The target is 3-isopropylmalate dehydratase from Hyphomicrobiales.

Target sequence: MTPIDRLTARAVPLPAANMDTDQIFPARYMSRPRSGGFADLAFRDHRFTADGATKPDFVLNQPAYAGARILVAGKNFACGSAREQAVHALLDYGFRAVIAESLGDIFASSAPENGLLAVAVGPEAAQAIQQRLAAEPGLALTVDLERRSIEVPGLGMIAFAISERRREMLMHGLDPLSQLLLMEPRIAAYEAAHDTAMPD

Starting minibinder: SKRRKEFRKIKKRLKRYVKMIKKEIPKSKKQSKEFMDDAKFQLKVAQKFLDEVKDSDDEEDLKSAKQFKRIARYNLLKLLND

The predicted pose of the binder on its target:
């Protein structure tokens, strides 16, 4: 995975509530291998007509947000059933961070495991960031994992919560086994204090 | 080869632990949410390894299998002592 320490990038506002995993990655594509890339499948039905033409009113199709790597989302972003392909689609599109009012629990857990930062900042902060981005389309934000903060020009610094484990996973770009090995001190302590014999 | 035989032995043990963890996770009442989330993630990653690496004589695959087994044993013992 590509590490994130400090990310300065354009942010795209998506304030709609209840943007579920089916809207992010439609179920009809779930059998498709990722090797072909999921960039064109992210928000497929919001971005494209059935014939493949772009929908100009959808925020991702607006030129000011071209190349955005930060998504600023609304309430219950990525709610609904588990769909890891939604995380893959957001990454393949180019997003490295999702800042939301609130997140679906499954998405919040699976995103950092795949190298996508996903943090909830609450309703007041999310609304303020959304309004700032709407006022200046194409504005870049800075997400700082070391300081656990978001720098929003013209608005200031906004703190976010992230567990130390998830912060380390993202800052160092850890693969899945290396992420598990962050548990090693706890495992070693347990092994030193307990009989770990299991039957063959 | 000797490495291939060792890999098969460790993979057999890992499969057993994964099966037992799957059985124990829905029964658990005492473990923290953090532990349970970590155990579910370990299970997912271990199962993917088992599915993708059917047989091997590669040193890195053997090393990975040993690490997955160690982590799975820890999670299983925690769940059984719940």
């Amino acid at each position: 995975m590509t590490p994130i320490d400090r990310l300065t990038a354009r942010a795209v506002p998506l304030p709609a509530a209840n943007m579920d995993t089916d809207q992010i990655f439609p179920a009809r594509y779930m059998s498709r291998p990722r090797s072909g890339g999921f960039a064109d499948l992210a928000f497929r039905d919001h971005r494209f007509t059935a014939d493949g033409a772009t929908k100009p009113d959808f925020v991702l199709n607006q030129p000011a947000y071209a190349g955005a790597r930060i998504l600023v989302a609304g309430k219950n972003f990525a709610c609904g059933s588990a769909r890891e392909q939604a995380v893959h689609a957001l990454l393949d599109y180019g997003f490295r961070a999702v800042i939301a009012e609130s997140l679906g629990d499954i998405f919040a857990s699976s995103a950092p495991e795949n190298g996508l930062l996903a943090v909830a900042v609450g309703p007041e902060a999310a609304q303020a960031i959304q309004q700032r981005l709407a006022a200046e389309p194409g504005l870049a934000l800075t997400v700082d994992l070391e300081r656990r903060s978001i720098e929003v020009p013209g608005l200031g610094m906004i703190a976010f919560a992230i567990s130390e484990r998830r912060r380390e996973m993202l800052m160092h770009g850890l693969d899945p086994l290396s992420q598990l090995l962050l548990m090693e001190p706890r495992i070693a302590a347990y092994e030193a204090a307990h009989d770990t014999a299991m039957p063959d | 080869s000797k490495r291939r035989k060792e890999f098969r032995k460790i993979k057999k043990r890992l499969k057993r632990y994964v099966k037992m963890i799957k059985k124990e996770i829905p029964k658990s009442k005492k473990q923290s949410k953090e532990f349970m989330d970590d155990a579910k993630f370990q299970l997912k990653v271990a199962q993917k390894f088992l599915d993708e690496v059917k047989d091997s004589d590669d040193e890195e695959d053997l090393k990975s299998a040993k690490q997955f087994k160690r982590i799975a044993r820890y999670n299983l013992l925690k769940l059984l002592n719940d």

Every structure and binding outcome here comes from computation, not experiment.

Problem: Round 1 changes binder serine 64 to lysine and lysine 78 to leucine. Ser64 grazes target Leu177, and Lys78 rests on target Tyr190. Is this variant a stronger binder than the starting design?

Solution: Yes, it is predicted to be stronger, and it becomes the running best. Lys64 packs against Leu177, while Leu78 keeps the Tyr190 contact. Longer reach at 64 or a greasier partner for the ring could explain the gain.

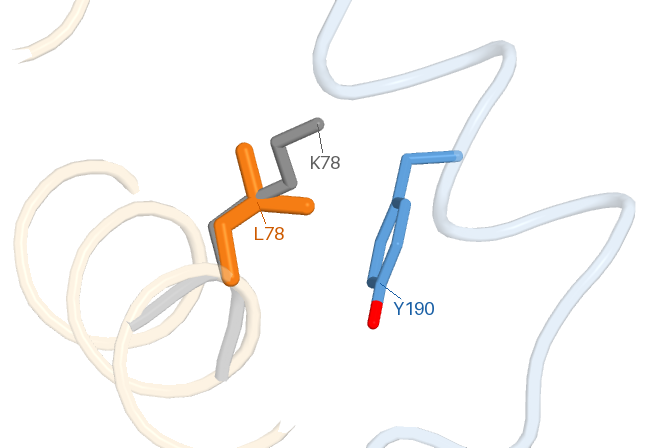
Lysine 78 to leucine beside target Tyr190, with the old binder laid onto the new pose: old side chain gray, new orange, target blue. Only one of the repeated predictions is pictured each time, with dashes for its possible hydrogen bonds; the text follows the consensus of the predictions, so the two can differ.

Problem: Round 2 changes binder phenylalanine 41 to glutamine and arginine 70 to isoleucine. Phe41 nestles among target Arg165, Met169, Pro176, Gln179 and Leu180. Arg70 forms salt bridges with target Glu184 and Glu191 and touches Ile187. Which binds more tightly, the variant or the running best?

Solution: The running best, by a wide predicted margin. The variant cannot be placed reliably, so its contacts are unknown. Giving up both aromatic packing and charge pairing probably costs too much.

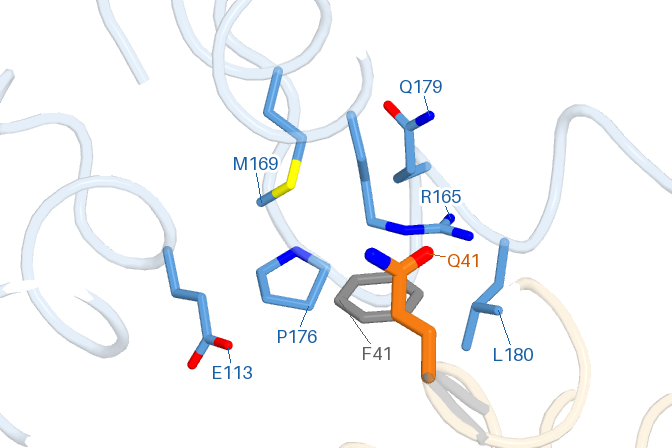
Phenylalanine 41 to glutamine, laid onto the earlier pose, near target Arg165, Met169, Pro176 and Leu180.

Problem: Round 3 changes binder valine 45 to serine and leucine 77 to asparagine. Val45 touches target Pro176 and Leu180, while Leu77 meets target Tyr190, Thr196 and Met198. How would these mutations change the interaction?

Solution: They are predicted to strengthen it, and both are kept. Ser45 only brushes its neighbors, and Asn77 retains Tyr190 and Thr196. Elsewhere, binder Met20, Asp38 and Gln67 gain packing against target Met198, Met183 and Leu177, respectively, so the benefit may be indirect.

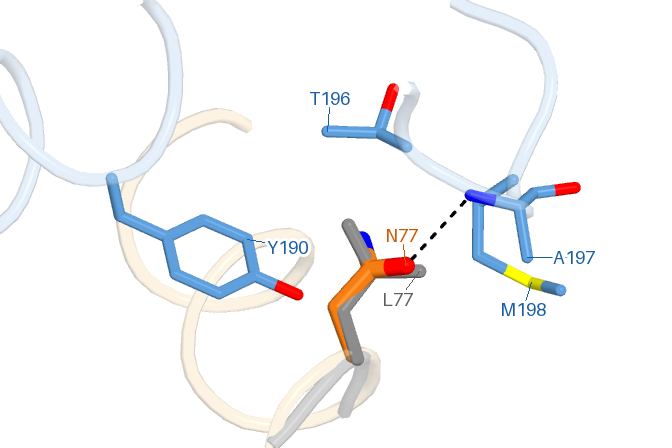
Leucine 77 to asparagine beside target Tyr190, Thr196, Ala197 and Met198.

Problem: Round 4 changes binder methionine 20 to lysine and phenylalanine 68 to tyrosine. Met20 lies against target Met198, and Phe68 against target Leu177. Is this likely to make the binder stickier?

Solution: No, it is predicted to be less sticky, and both mutations are dropped. Tyr68 reaches target Leu177 and Leu180, but Lys20 hardly meets Met198, and binder Asn77 loses target Thr196. Weaker hydrophobic packing around Met198 is a plausible cause.

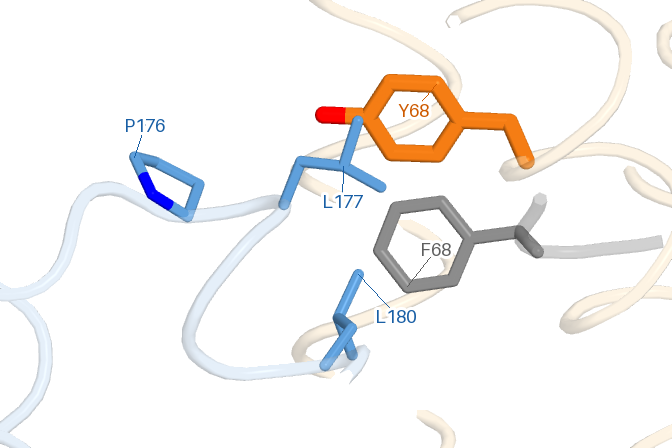
Phenylalanine 68 to tyrosine near target Pro176, Leu177 and Leu180.

Problem: Round 5 changes binder lysine 44 to leucine and phenylalanine 68 to leucine. Lys44 makes a hydrogen bond to target Ser109 and a salt bridge to Glu113, while Phe68 touches target Leu177. Is this variant a stronger binder than the running best?

Solution: No, it is predicted to be far weaker, and no dependable pose emerges. Leucine cannot make lysine's polar interactions and is smaller than phenylalanine, so either mutation could be responsible.

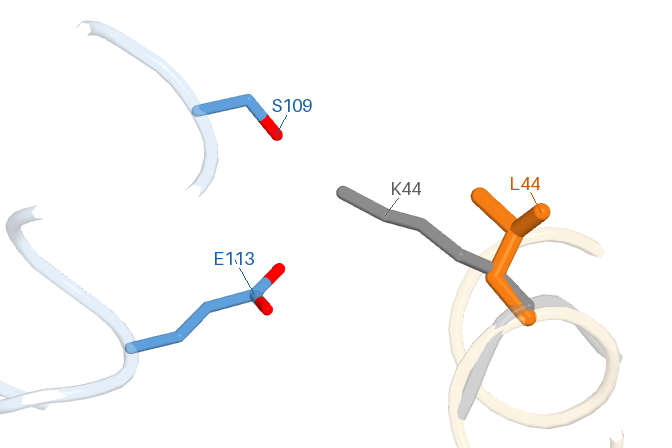
Lysine 44 to leucine, laid onto the earlier pose, near target Ser109 and Glu113.

Problem: Round 6 changes binder aspartate 38 to asparagine and glutamine 42 to leucine. Asp38 forms salt bridges with target Arg165 and Arg186 and touches Met183. Gln42 sits on target Leu180. Which binds more tightly, the variant or the running best?

Solution: The variant is predicted to, and it becomes the running best. Asn38 hydrogen-bonds to Arg165 and keeps Met183, while Leu42 stays on Leu180. Leucine may suit that nonpolar neighbor better, and a neutral amide may be cheaper to shield from water than a charge.

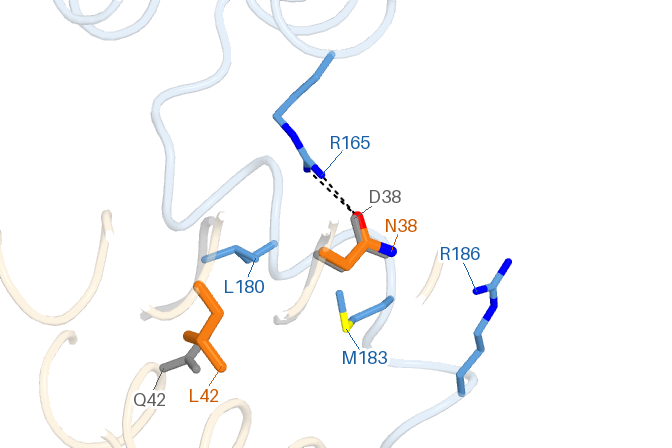
Aspartate 38 to asparagine and glutamine 42 to leucine, with target Arg165, Leu180, Met183 and Arg186.

Problem: Round 7 changes binder lysine 44 to arginine and glutamine 67 to tyrosine. Lys44 engages target Ser109 and Glu113, and Gln67 leans on target Leu177 and Leu181. How would the interaction change?

Solution: It is expected to weaken, so the running best stands. Tyr67 keeps both leucine contacts. Arg44 still pairs with Glu113, but loses the Ser109 hydrogen bond and sits near target Arg165, where the positive charges may repel.

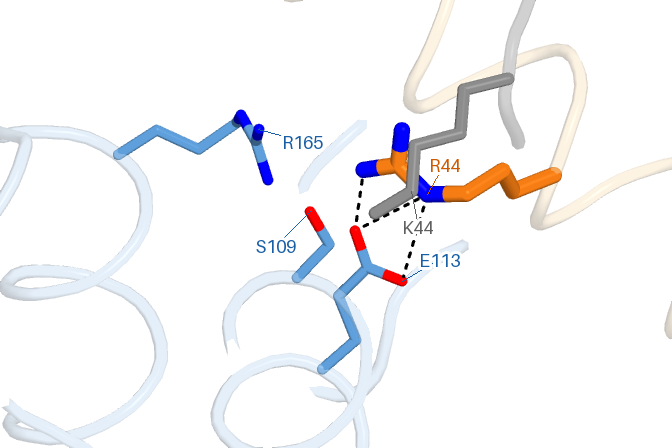
Lysine 44 to arginine among target Ser109, Glu113 and Arg165.

Problem: Round 8 changes binder arginine 13 to isoleucine, asparagine 38 to aspartate and lysine 44 to aspartate. On the target, Arg13 touches Pro199, Asn38 meets Arg165 and Met183, and Lys44 holds Ser109 and Glu113. Is the binder likely to become stickier?

Solution: No, the prediction is less sticky. Ile13 touches target Asp200 and Asp38 recovers its salt bridges, but Asp44 finds no lasting partner. Binder Met20 and Asn77 also lose contacts. Reversing the charge that faces Glu113 probably contributes.

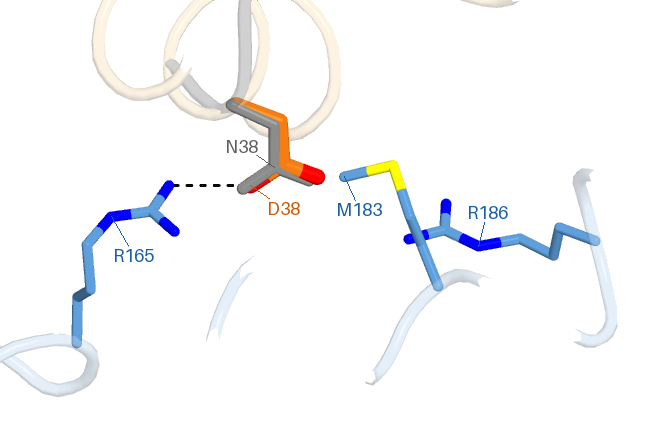
Asparagine 38 to aspartate beside target Arg165, Met183 and Arg186.

Problem: Round 9 changes binder arginine 13 to tyrosine and phenylalanine 68 to lysine. Arg13 rests against target Pro199, and Phe68 against target Leu177. Is this variant a stronger binder than the running best?

Solution: No, its computed binding is far weaker, with no trustworthy placement. Replacing a ring with a charge beside nonpolar Leu177 is a reasonable suspect, though Tyr13 cannot be cleared.

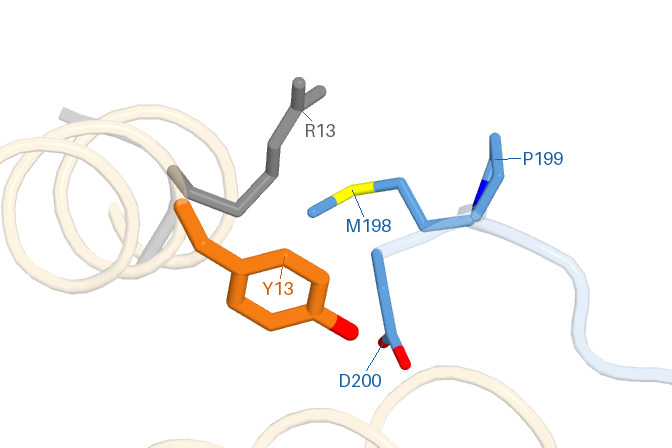
Arginine 13 to tyrosine near target Met198, Pro199 and Asp200.

Problem: Round 10 changes binder arginine 13 to lysine, phenylalanine 41 to leucine and tyrosine 74 to lysine. On the target, Arg13 touches Pro199, Phe41 covers the patch around Met169 and Pro176, and Tyr74 spans Met183, Ile187 and Tyr190. Does the variant or the running best bind more tightly?

Solution: The running best is predicted to bind much more tightly. The variant shifts position, and Lys13 disengages. Leu41 reaches only target Gln179 and Leu180, while Lys74 turns to target Glu184 and Glu191. Losing both rings may remove the broad surfaces that seat the binder.

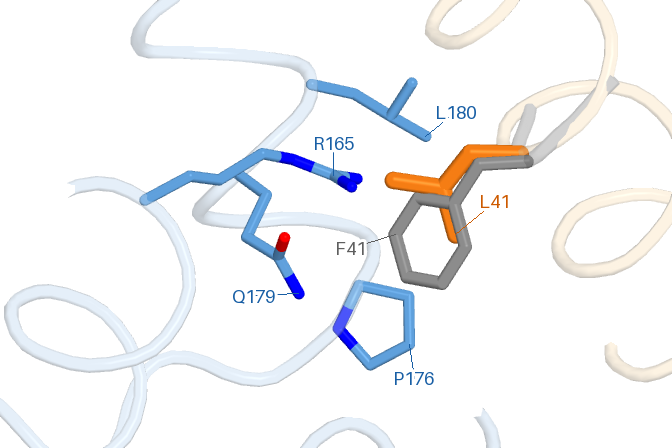
Phenylalanine 41 to leucine, with the old binder laid onto the new pose, near target Arg165, Pro176, Gln179 and Leu180.

Problem: Round 11 changes binder leucine 42 to isoleucine and phenylalanine 68 to tyrosine. Leu42 contacts target Leu180, and Phe68 contacts target Leu177. How would this affect the interaction?

Solution: Little change is predicted, and the running best stays. Both conservative replacements keep their partners. Tyr68 looks tolerable here, which suggests that Lys20 is the bigger liability in round 4.

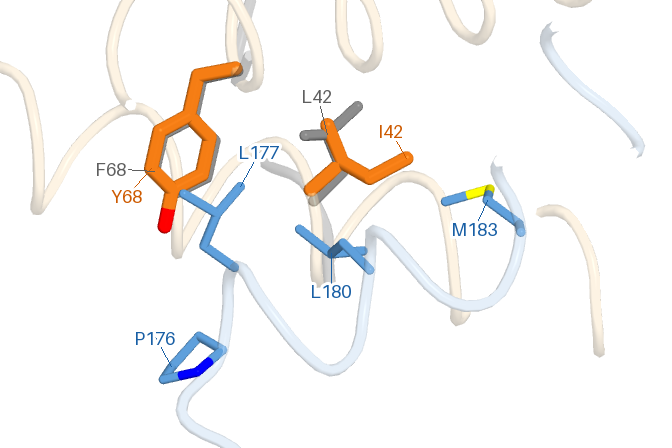
Phenylalanine 68 to tyrosine and leucine 42 to isoleucine, with target Pro176, Leu177, Leu180 and Met183.

Problem: Round 12 changes binder lysine 64 to tyrosine and leucine 78 to alanine. Lys64 lies along target Leu177, and Leu78 against target Tyr190. Is this likely to make the binder stickier?

Solution: No, it is modelled as far less sticky. Tyr64 keeps Leu177, but Ala78 scarcely reaches Tyr190, and binder Phe41 and Lys44 trade some partners. Alanine may be too short to support the ring, although its effect is not isolated.

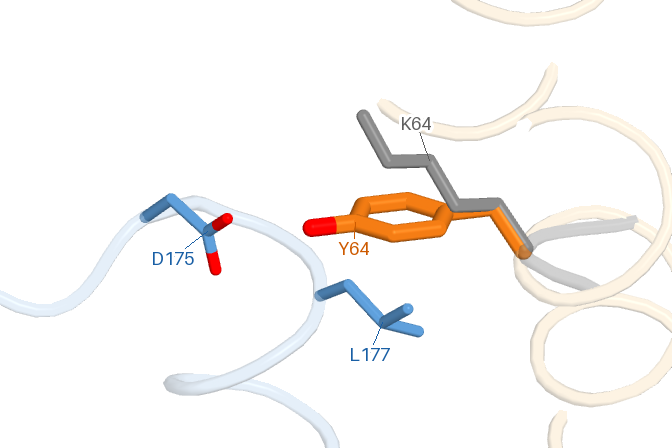
Lysine 64 to tyrosine, with the old binder laid onto the new pose, near target Asp175 and Leu177.

Problem: Round 13 changes binder glutamate 34 to proline and serine 45 to glycine. Glu34 skims target Arg186, and Ser45 lightly touches target Pro176 and Leu180. Is this variant a stronger binder than the running best?

Solution: No, it is predicted to be much weaker. Neither new residue holds a contact, and binder Asn77 and Asn81 lose hydrogen bonds to target Ala197 and Tyr190. Proline and glycine both tend to destabilize helices, so they may unsettle the second helix, where they sit.

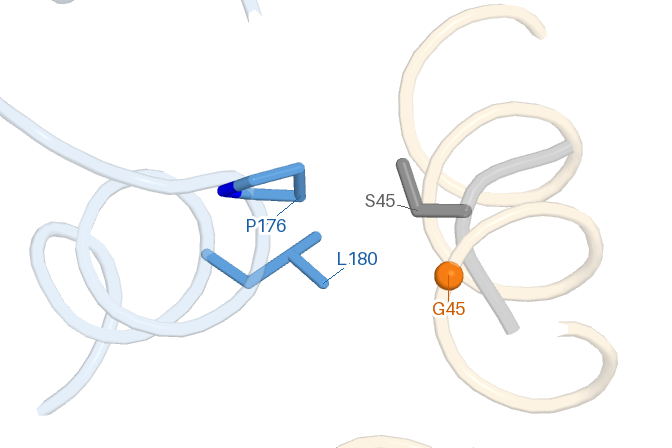
Serine 45 to glycine beside target Pro176 and Leu180.

Problem: Round 14 changes binder tyrosine 17 to lysine and methionine 20 to valine. Both original residues touch target Met198, and Tyr17 also hydrogen-bonds to the backbone of target Pro199. Which binds more tightly, the variant or the running best?

Solution: The running best does, in the prediction. Lys17 bonds to the backbone of target Asp200, but Val20 has no stable contact. As in round 4, uncovering Met198 seems costly.

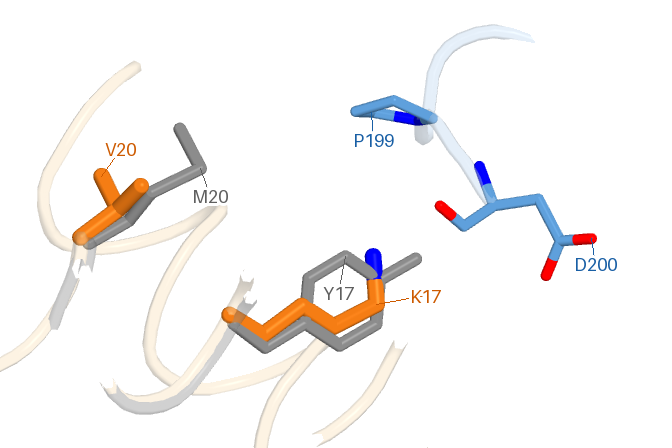
Tyrosine 17 to lysine and methionine 20 to valine, with the old binder laid onto the new pose, near target Pro199 and Asp200.

Problem: Round 15 changes binder glutamate 24 to arginine, glutamate 34 to lysine and serine 45 to methionine. Glu24 has no regular partner, Glu34 grazes target Arg186, and Ser45 brushes target Pro176 and Leu180. How would the interaction change?

Solution: It is predicted to strengthen, and all three mutations are kept. Met45 packs against target Glu113 and Pro176, and binder Arg73 gains hydrogen bonds to target Thr196 and the Met198 backbone. Methionine's reach may help, but its share is uncertain. Contacts suggest no benefit from the other two, since Arg24 remains unengaged and Lys34 approaches the similarly charged Arg186.

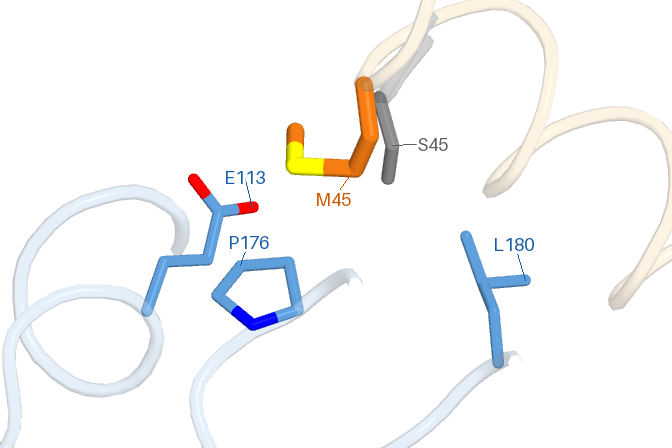
Serine 45 to methionine beside target Glu113, Pro176 and Leu180.

That variant is the overall best, carrying the mutations from rounds 1, 3, 6 and 15. It is predicted to bind far better than the start, with a confidently modelled interface.

Final sequence: SKRRKEFRKIKKRLKRYVKMIKKRIPKSKKQSKKFMDNAKFLLKMAQKFLDEVKDSDDEEDLKKAKQFKRIARYNLNLLLND

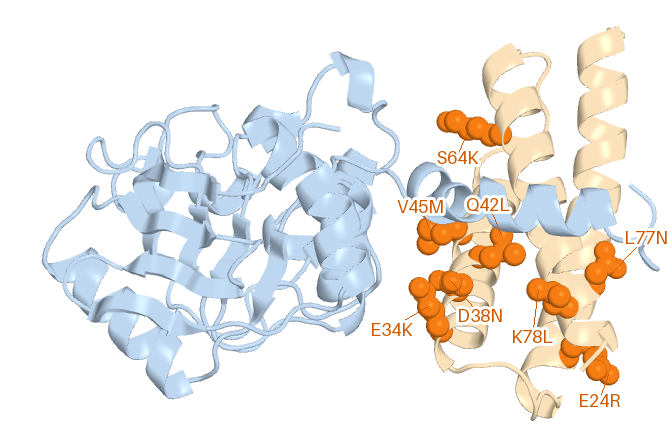
The final complex, with the target pale blue, the binder pale orange and side chains that differ from the start as orange spheres.

The predictions favor hydrophobic coverage of the target helix running from Pro176 to Tyr190. The binder supplies it with aromatic rings at 41, 68 and 74 and nonpolar chains at 42, 45, 71 and 78, while its Tyr17 and Met20 cover target Met198. Around this core, the favored design pairs binder Lys44 with target Ser109 and Glu113, binder Asn38 with target Arg165, and binder Arg70 with target Glu184 and Glu191.

Because the mutations come in groups, each preference is an inference. Still, the predictions argue against removing those rings, replacing Lys44 or Met20, shrinking Leu78, or putting proline and glycine into the binder's second helix.